# Reviewing a minibinder against the Smad7 MH1 domain

The starting design is an 87-residue minibinder that lays two helices across a mostly helical face of its target, the MH1 domain of rat Mothers against decapentaplegic homolog 7 (Smad7).

Starting design: GIERYRRRVAAARQQQMQLEIIADIYREKAEAAQRLLEGMDDHDSPEGRRIKRRLARLIRIHRRVLRDLRRARRRREAAEEALRRAQ

Target: KAVRGAKGHHHPHPPSSGAGAAGGAEADLKALTHSVLKKLKERQLELLLQAVESRGGTRTACLLLPGRLDCRLGPGAPASAQPAQPPSSYSLPLLLCKVFRWPDLRHSSEVKRLCCCESYGKINPELVCCNPHHLSRLCELESP

Predicted complex (target, then binder):
Amino acid sequence: KAVRGAKGHHHPHPPSSGAGAAGGAEADLKALTHSVLKKLKERQLELLLQAVESRGGTRTACLLLPGRLDCRLGPGAPASAQPAQPPSSYSLPLLLCKVFRWPDLRHSSEVKRLCCCESYGKINPELVCCNPHHLSRLCELESP
Amino acid sequence: GIERYRRRVAAARQQQMQLEIIADIYREKAEAAQRLLEGMDDHDSPEGRRIKRRLARLIRIHRRVLRDLRRARRRREAAEEALRRAQ
């Protein structure tokens, strides 16, 4: 079904609305992630691929990238993005966590960096670790 | 419940997307390395040999990622079929 269509502007026929409900938002995230990964050196990209393939089963090295390399979706974002929607700008660690681990991740308050990571405890380092397995997602507290 | 099947489909679609992005990146890097090699006068110089080795490595990884992507597509298709059967 959904067979070969020429690329151009969009897929003409998804019957379910799952992927198509906000096609612009999903496509924007894919494009943003592509632009970020394009900037990785080959060793960095290999480390990321190992992490993706292992699904966190093997400790992988820090993936250090420039901390100023912010990611933005679309034209400029307001400073007070709503927490219930994807942020208009992602930090690199948050973007990679969202894409490679938790697609429903919305903002940085949901994750904490592991203490074994080189970026643990650092404020605005020149290089920041973007390995998605060097952050953990905070659980919601259990209720009785 | 039906929600478990929906979550499996979503996870499989995400894995396919991840591999599509990675495959495109390796293809682009291999193409860039090939262009760099084609622009050199002496492919057998130490730098030319380094670029040839890099290109070979990039192509090998790209082929592996494409194999993983084919498997991910089959898993996504199976998850979608399972959801259809559960509805």

In the binder's first helix, Gln14 and Gln18 hydrogen-bond to the target backbone around Val99, while Ile21, Ile22 and Ile25 cover a surface that includes target His34, Leu37, Leu45 and Leu49. In its second helix, Arg54, Arg57 and Arg64 pair with target Glu42, Glu46 and Glu53, respectively. All structures and binding effects described here are computed, not measured.

## Trial 1: D68H

Taken on its own, D68H is predicted to be binding-neutral. Binder Asp68 sits near the like-charged target Glu53, whereas histidine rests against that glutamate and hydrogen-bonds to it. The apparent relief of repulsion brings no advantage, and the starting sequence remains the working design.

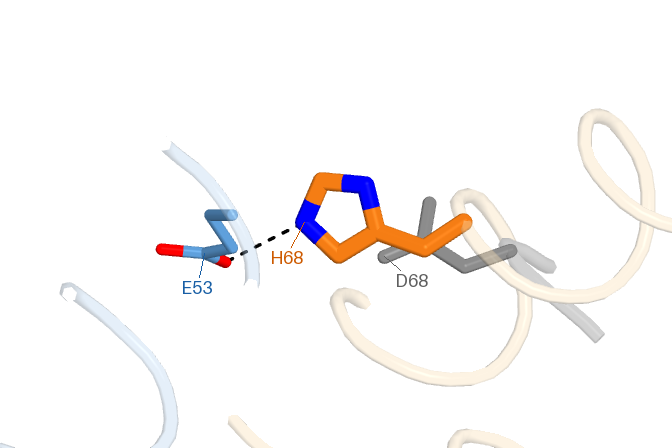
D68H beside target Glu53, with the old side chain in gray, the new one in orange and the target in blue. Here and below, any dashes link polar atoms that lie close in one sampled model; the text counts only contacts that most of the models share.

## Trial 2: R54D and L58Y

With R54D and L58Y in place, the binder is predicted to match the working design. Its position 54 gives up a salt bridge to target Glu42, but binder Tyr58 hydrogen-bonds to that residue and binder Lys29 now pairs with it. These exchanges may offset one another.

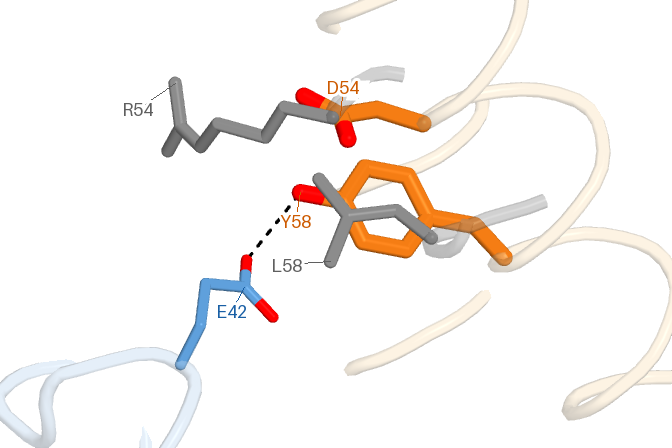
R54D and L58Y with target Glu42.

## Trial 3: Q15E

In the Q15E variant, modelled recognition of the target is slightly poorer than in the working design. A hydrogen bond to target Arg55 becomes a salt bridge. Farther along the first helix, however, binder Ile25 loses target Lys38 and Leu45, and binder Lys29 loses its backbone hydrogen bond, which may outweigh the new pairing.

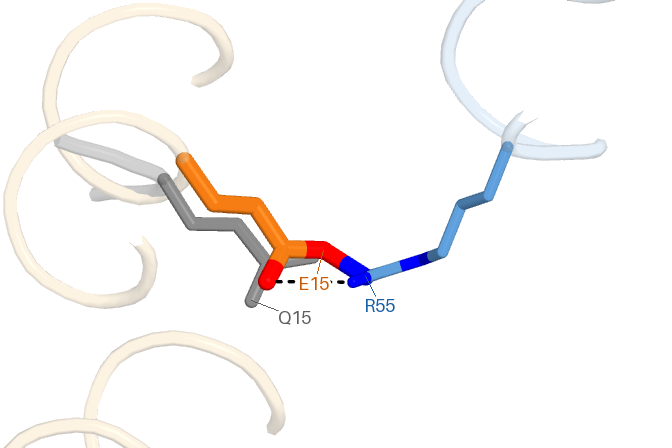
Q15E with target Arg55.

## Trial 4: Q18F and I25Q

If Q18F and I25Q are made, binding is expected to be slightly poorer. Binder Phe18 reaches target Leu37, Leu48 and Val52, but its ring cannot keep the hydrogen bond to the target's Val99 backbone. Binder Gln25 retains only target Lys38 from the isoleucine's neighbors. This trial cannot separate the two effects.

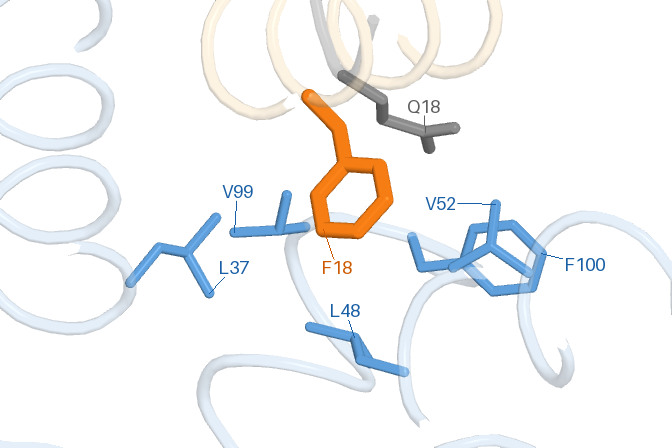
Q18F among target Leu37, Leu48, Val52, Val99 and Phe100.

## Trial 5: K29V

For the binder carrying K29V, computed association is disfavored relative to the working design. Binder Lys29 lies along target Leu45 and hydrogen-bonds to the backbone of target Leu40, in a loop. Valine touches only target Glu42, suggesting that lysine's reach and polar tip both matter.

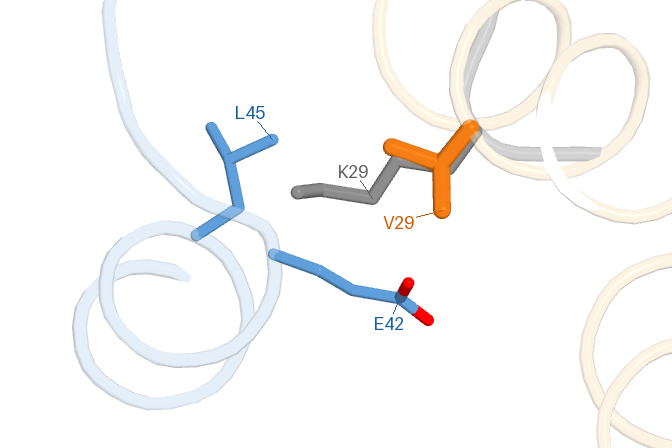
K29V near target Glu42 and Leu45, with the old binder overlaid on the new pose.

## Trial 6: I21N and I61K

Taken together, I21N and I61K are predicted to disfavor binding. Binder position 21 loses target Thr33, while binder Lys61 forms a salt bridge with target Glu46 where isoleucine simply packed. The binder's Gln14 and Gln18 also lose their hydrogen bonds to the target backbone, a plausible cost that cannot be assigned to either mutation.

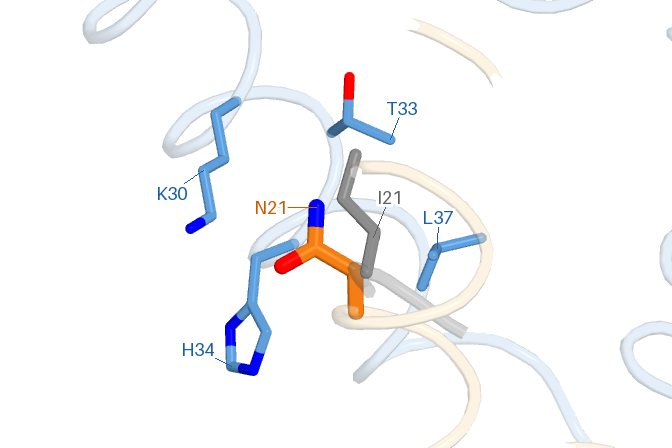
I21N with target Lys30, Thr33, His34 and Leu37.

## Trial 7: L58N and R64F

With L58N and R64F in place, the binder is expected to bind about as well as the working design. Its Asn58 hydrogen-bonds to target Glu42, replacing leucine's packing. Its Phe64 finds no lasting partner, so the salt bridge to target Glu53 seems dispensable in this combination.

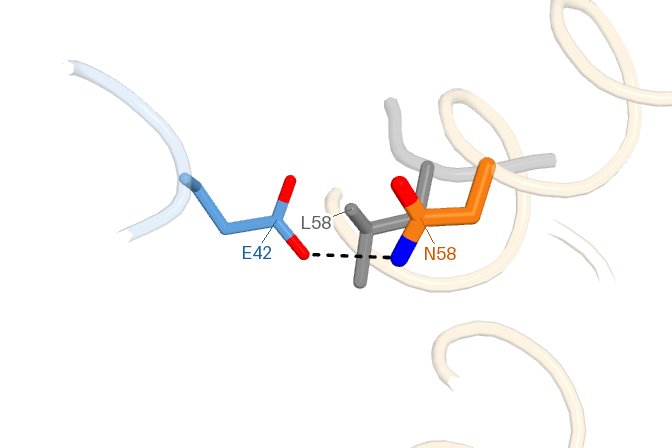
L58N beside target Glu42.

## Trial 8: I22F and L58N

In the variant with I22F and L58N, predicted recognition is about equal to that of the working design. Binder Ile22 touches target Leu49, and phenylalanine extends this to Leu37, Leu45, Leu48, Val52 and Phe100. Meanwhile, binder Asn58 only grazes target Glu42, and the binder's Ile25 and Lys29 lose contacts, possibly cancelling any gain.

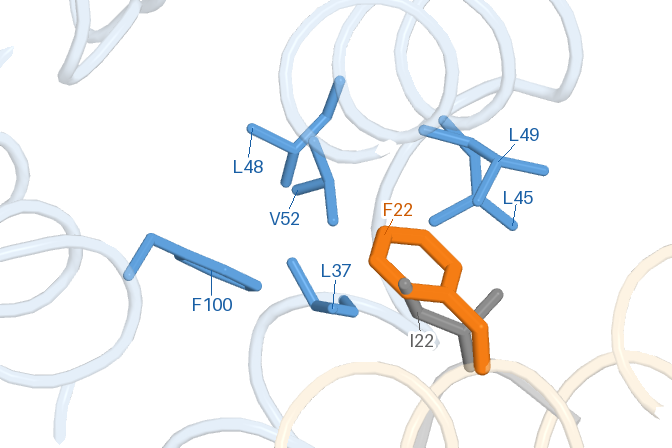
I22F among target Leu37, Leu45, Leu48, Leu49, Val52 and Phe100.

## Trial 9: A11E

If A11E is made, binding is predicted to be comparable. Neither alanine nor glutamate at this first-helix position engages the target consistently, which probably explains why the added charge is tolerated.

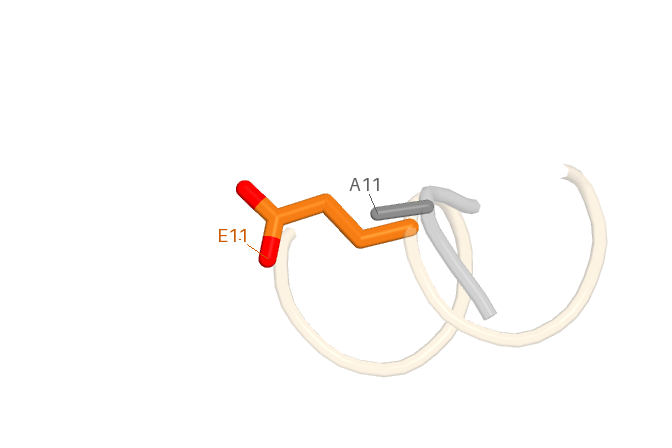
A11E, with no target residue close enough to draw.

## Trial 10: I25Q

For the binder carrying I25Q, modelled association is on par with the working design. Glutamine still lies against target Leu37, Lys38 and Leu45, and hydrogen-bonds to target His34 and the backbone of His34 and Lys38. Its neutrality alone points to Q18F, or the combination, as the source of the slight loss in trial 4.

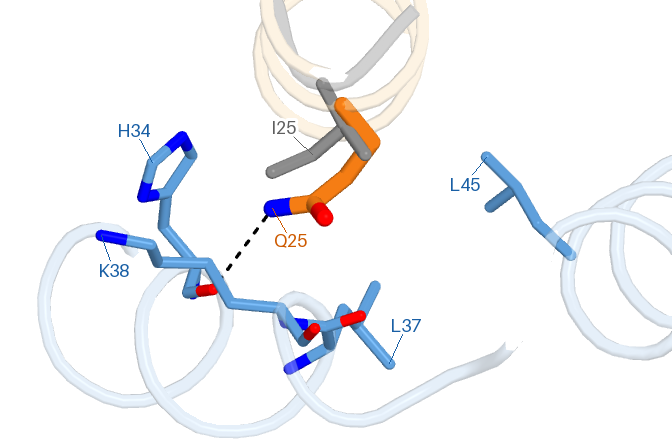
I25Q with target His34, Leu37, Lys38 and Leu45.

## Trial 11: R57Y

Taken on its own, R57Y is predicted to disfavor binding. The second helix's salt bridge to target Glu46 gives way to a hydrogen bond from a neutral side chain, and binder Ile25 and Lys29 also shed contacts. Positive charge at this position probably suits the acidic surface opposite.

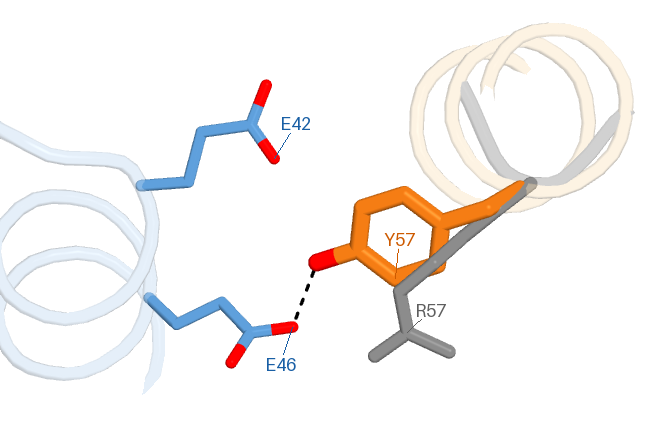
R57Y near target Glu42 and Glu46, with the old binder overlaid on the new pose.

## Trial 12: D24Q and R64Y

With D24Q and R64Y in place, the binder matches the working design in computed binding. Its Gln24 hydrogen-bonds to target His34, which aspartate hardly reached. Its Tyr64 trades the salt bridge with target Glu53 for a hydrogen bond and leans on target Leu49. The added contacts yield no net benefit.

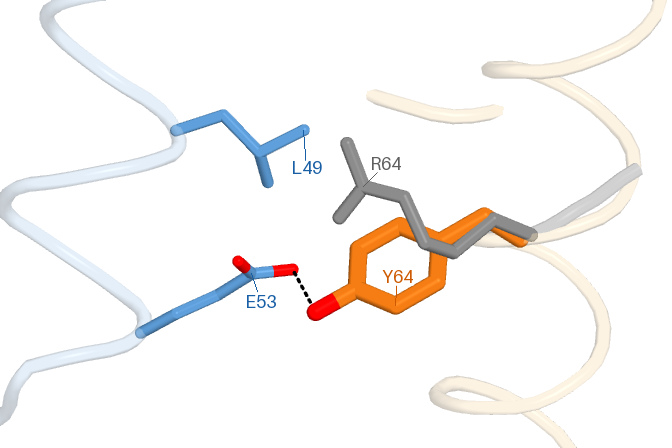
R64Y with target Leu49 and Glu53.

## Trial 13: Y5L and I25V

In the variant with Y5L and I25V, predicted recognition is improved over the working design. Binder position 5 has no regular target partner before or after, and the smaller Val25 keeps target His34, Leu37, Lys38 and Leu45. Binder Ile22 now reaches target Phe100, and binder Glu28 pairs with target Lys38.

Valine may let the helix settle better, though both new contacts also occur in neutral variants and neither mutation is tested alone. Both mutations enter the working design.

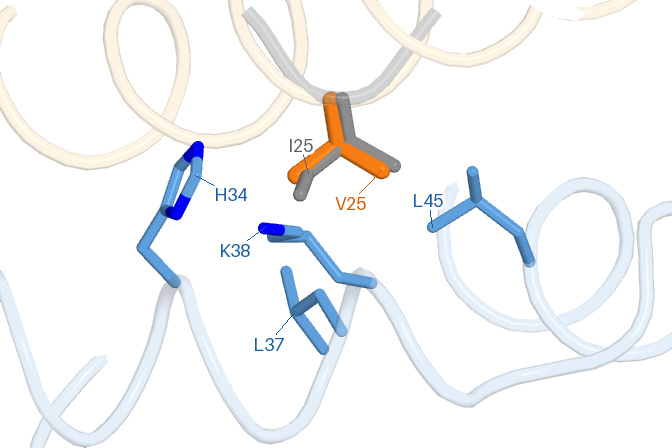
I25V with target His34, Leu37, Lys38 and Leu45.

## Trial 14: Q18F

If Q18F alone is made, binding is expected to be poorer than for the updated working design. Binder Gln18 here hydrogen-bonds to the backbone of target Val99 and Phe100. Phenylalanine substitutes nonpolar contact with these and with target Leu48, Val52 and Leu96, while binder Ile22 loses target Phe100. Polar anchoring appears to be worth more here than extra packing.

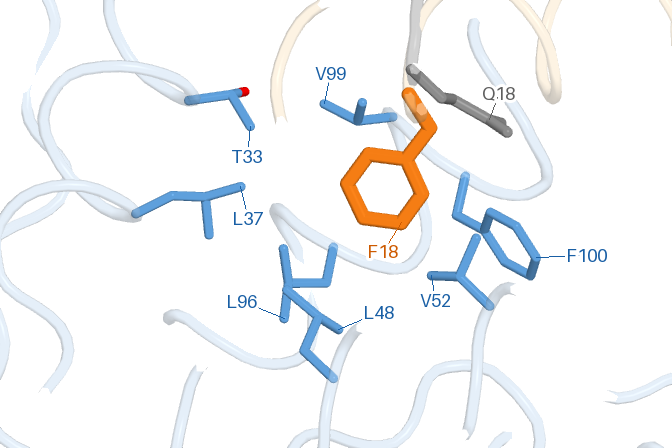
Q18F among target Thr33, Leu37, Leu48, Val52, Leu96, Val99 and Phe100.

## Trial 15: V25H and L58N

For the binder carrying V25H and L58N, predicted association is disfavored relative to the working design. Its position 25 loses target His34, and its position 58 leaves target Glu42. Since L58N appeared in two neutral pairs, the bulky, rigid histidine is the likelier cause, although it is not isolated.

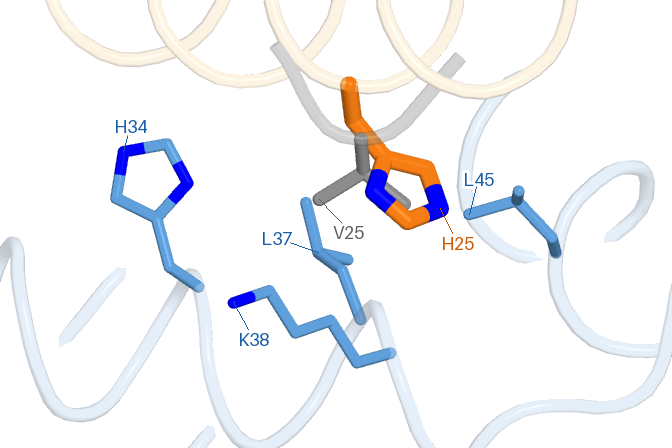
V25H with target His34, Leu37, Lys38 and Leu45.

## Trial 16: A56G and E77I

Taken as a pair, A56G and E77I are computed to be binding-neutral. Neither second-helix position holds a target contact before or after. Glycine generally destabilizes helices, but no penalty is evident here.

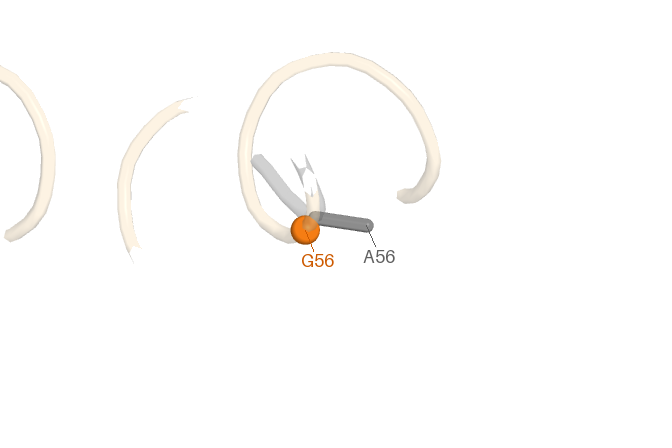
A56G, with no target residue near enough to show.

## Trial 17: E28Q and R64I

With E28Q and R64I in place, the binder is predicted to underperform the working design. Its Gln28 hydrogen-bonds to target His34 and Lys38 but cannot form the salt bridge to the latter, and its Ile64 lets go of target Glu53. Earlier pairs tolerated replacing binder Arg64, so the cost may lie in neutralizing position 28 or in losing both bridges.

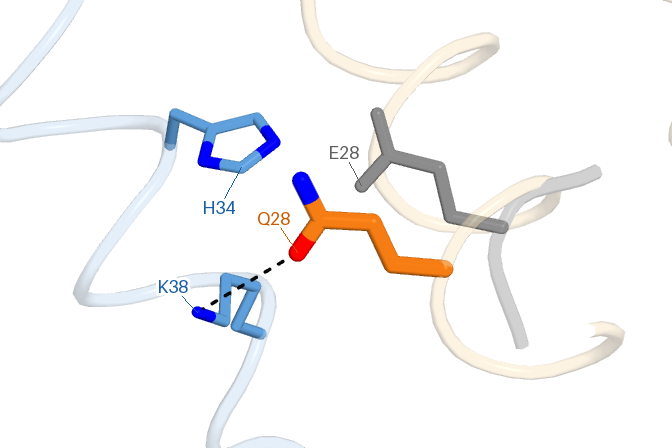
E28Q with target His34 and Lys38.

## Trial 18: Q15R

In the Q15R variant, modelled recognition is slightly improved over the working design, where binder Gln15 no longer has a stable partner. Arginine hydrogen-bonds to the backbone of target Val52 and lies against target Arg55. These contacts may narrowly outweigh the repulsion between like charges. Q15R is carried forward.

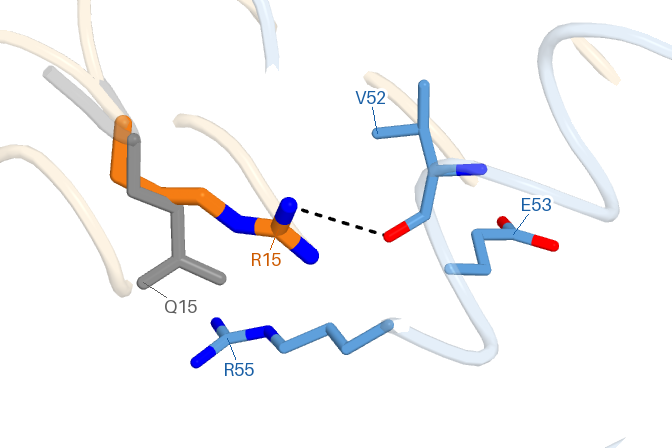
Q15R with target Val52, Glu53 and Arg55.

## Trial 19: I22F and R54M

If I22F and R54M are made, binding is expected to be better. Binder Phe22 keeps target Leu49, Val52 and Phe100 and adds target Leu37, Leu45 and Leu48. Binder Met54 stays against target Glu42 without the salt bridge, while binder Arg15 loses its backbone bond and packing.

Filling the hydrophobic patch is a plausible explanation, but I22F was neutral alongside L58N, so the accompanying mutation or the background seems to matter. Both mutations are kept.

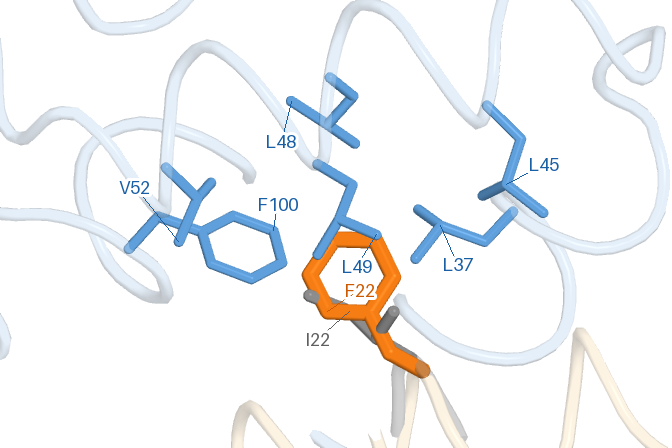
I22F among target Leu37, Leu45, Leu48, Leu49, Val52 and Phe100, with the old binder overlaid on the new pose.

## The design with Y5L, Q15R, I22F, I25V and R54M

The best design overall carries these five mutations. It is predicted to bind far better than the start, and its interface is modelled with confidence.

Final design: GIERLRRRVAAARQRQMQLEIFADVYREKAEAAQRLLEGMDDHDSPEGRRIKRMLARLIRIHRRVLRDLRRARRRREAAEEALRRAQ

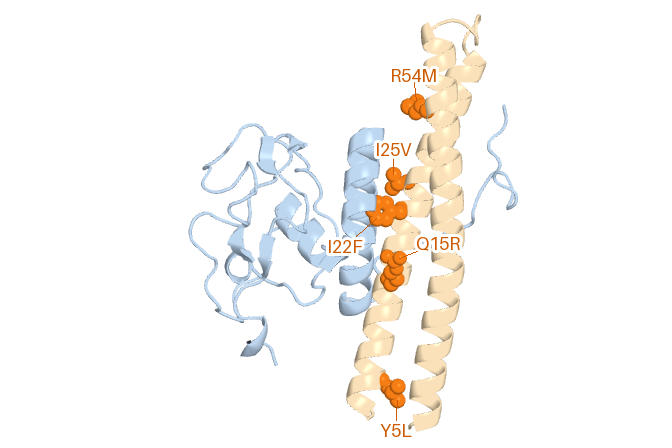
The final complex, with the target in pale blue, the binder in pale orange and side chains that differ from the start as orange spheres.

## What this target wants from a binder

The predictions favor a first helix with a hydrophobic center. Binder Phe22 covers the target's leucine-rich patch and Phe100, flanked by binder Ile21, Tyr26 and a compact Val25. The support for phenylalanine and valine comes from paired mutations, so they are best kept with binder Met54 and Leu5.

Polar anchors are favored on either side. Binder Gln14 and Gln18 bond to the target backbone at Val99, binder Lys29 reaches it at Lys38 and Leu40, and binder Glu28 pairs with target Lys38. At binder position 15, arginine is slightly favored and glutamate slightly disfavored, contrary to simple charge matching.

On the second helix, the predictions favor binder Arg57 facing the target's acidic residues, with Glu46 as its partner at the start and Glu42 at the end. Binder positions 54, 58, 64 and 68 each tolerate some substitution.

The binder changes to avoid are phenylalanine at 18, valine at 29 and tyrosine at 57, along with the pairs I21N with I61K, V25H with L58N, and E28Q with R64I. Added packing seems most useful when the backbone hydrogen bonds around it survive.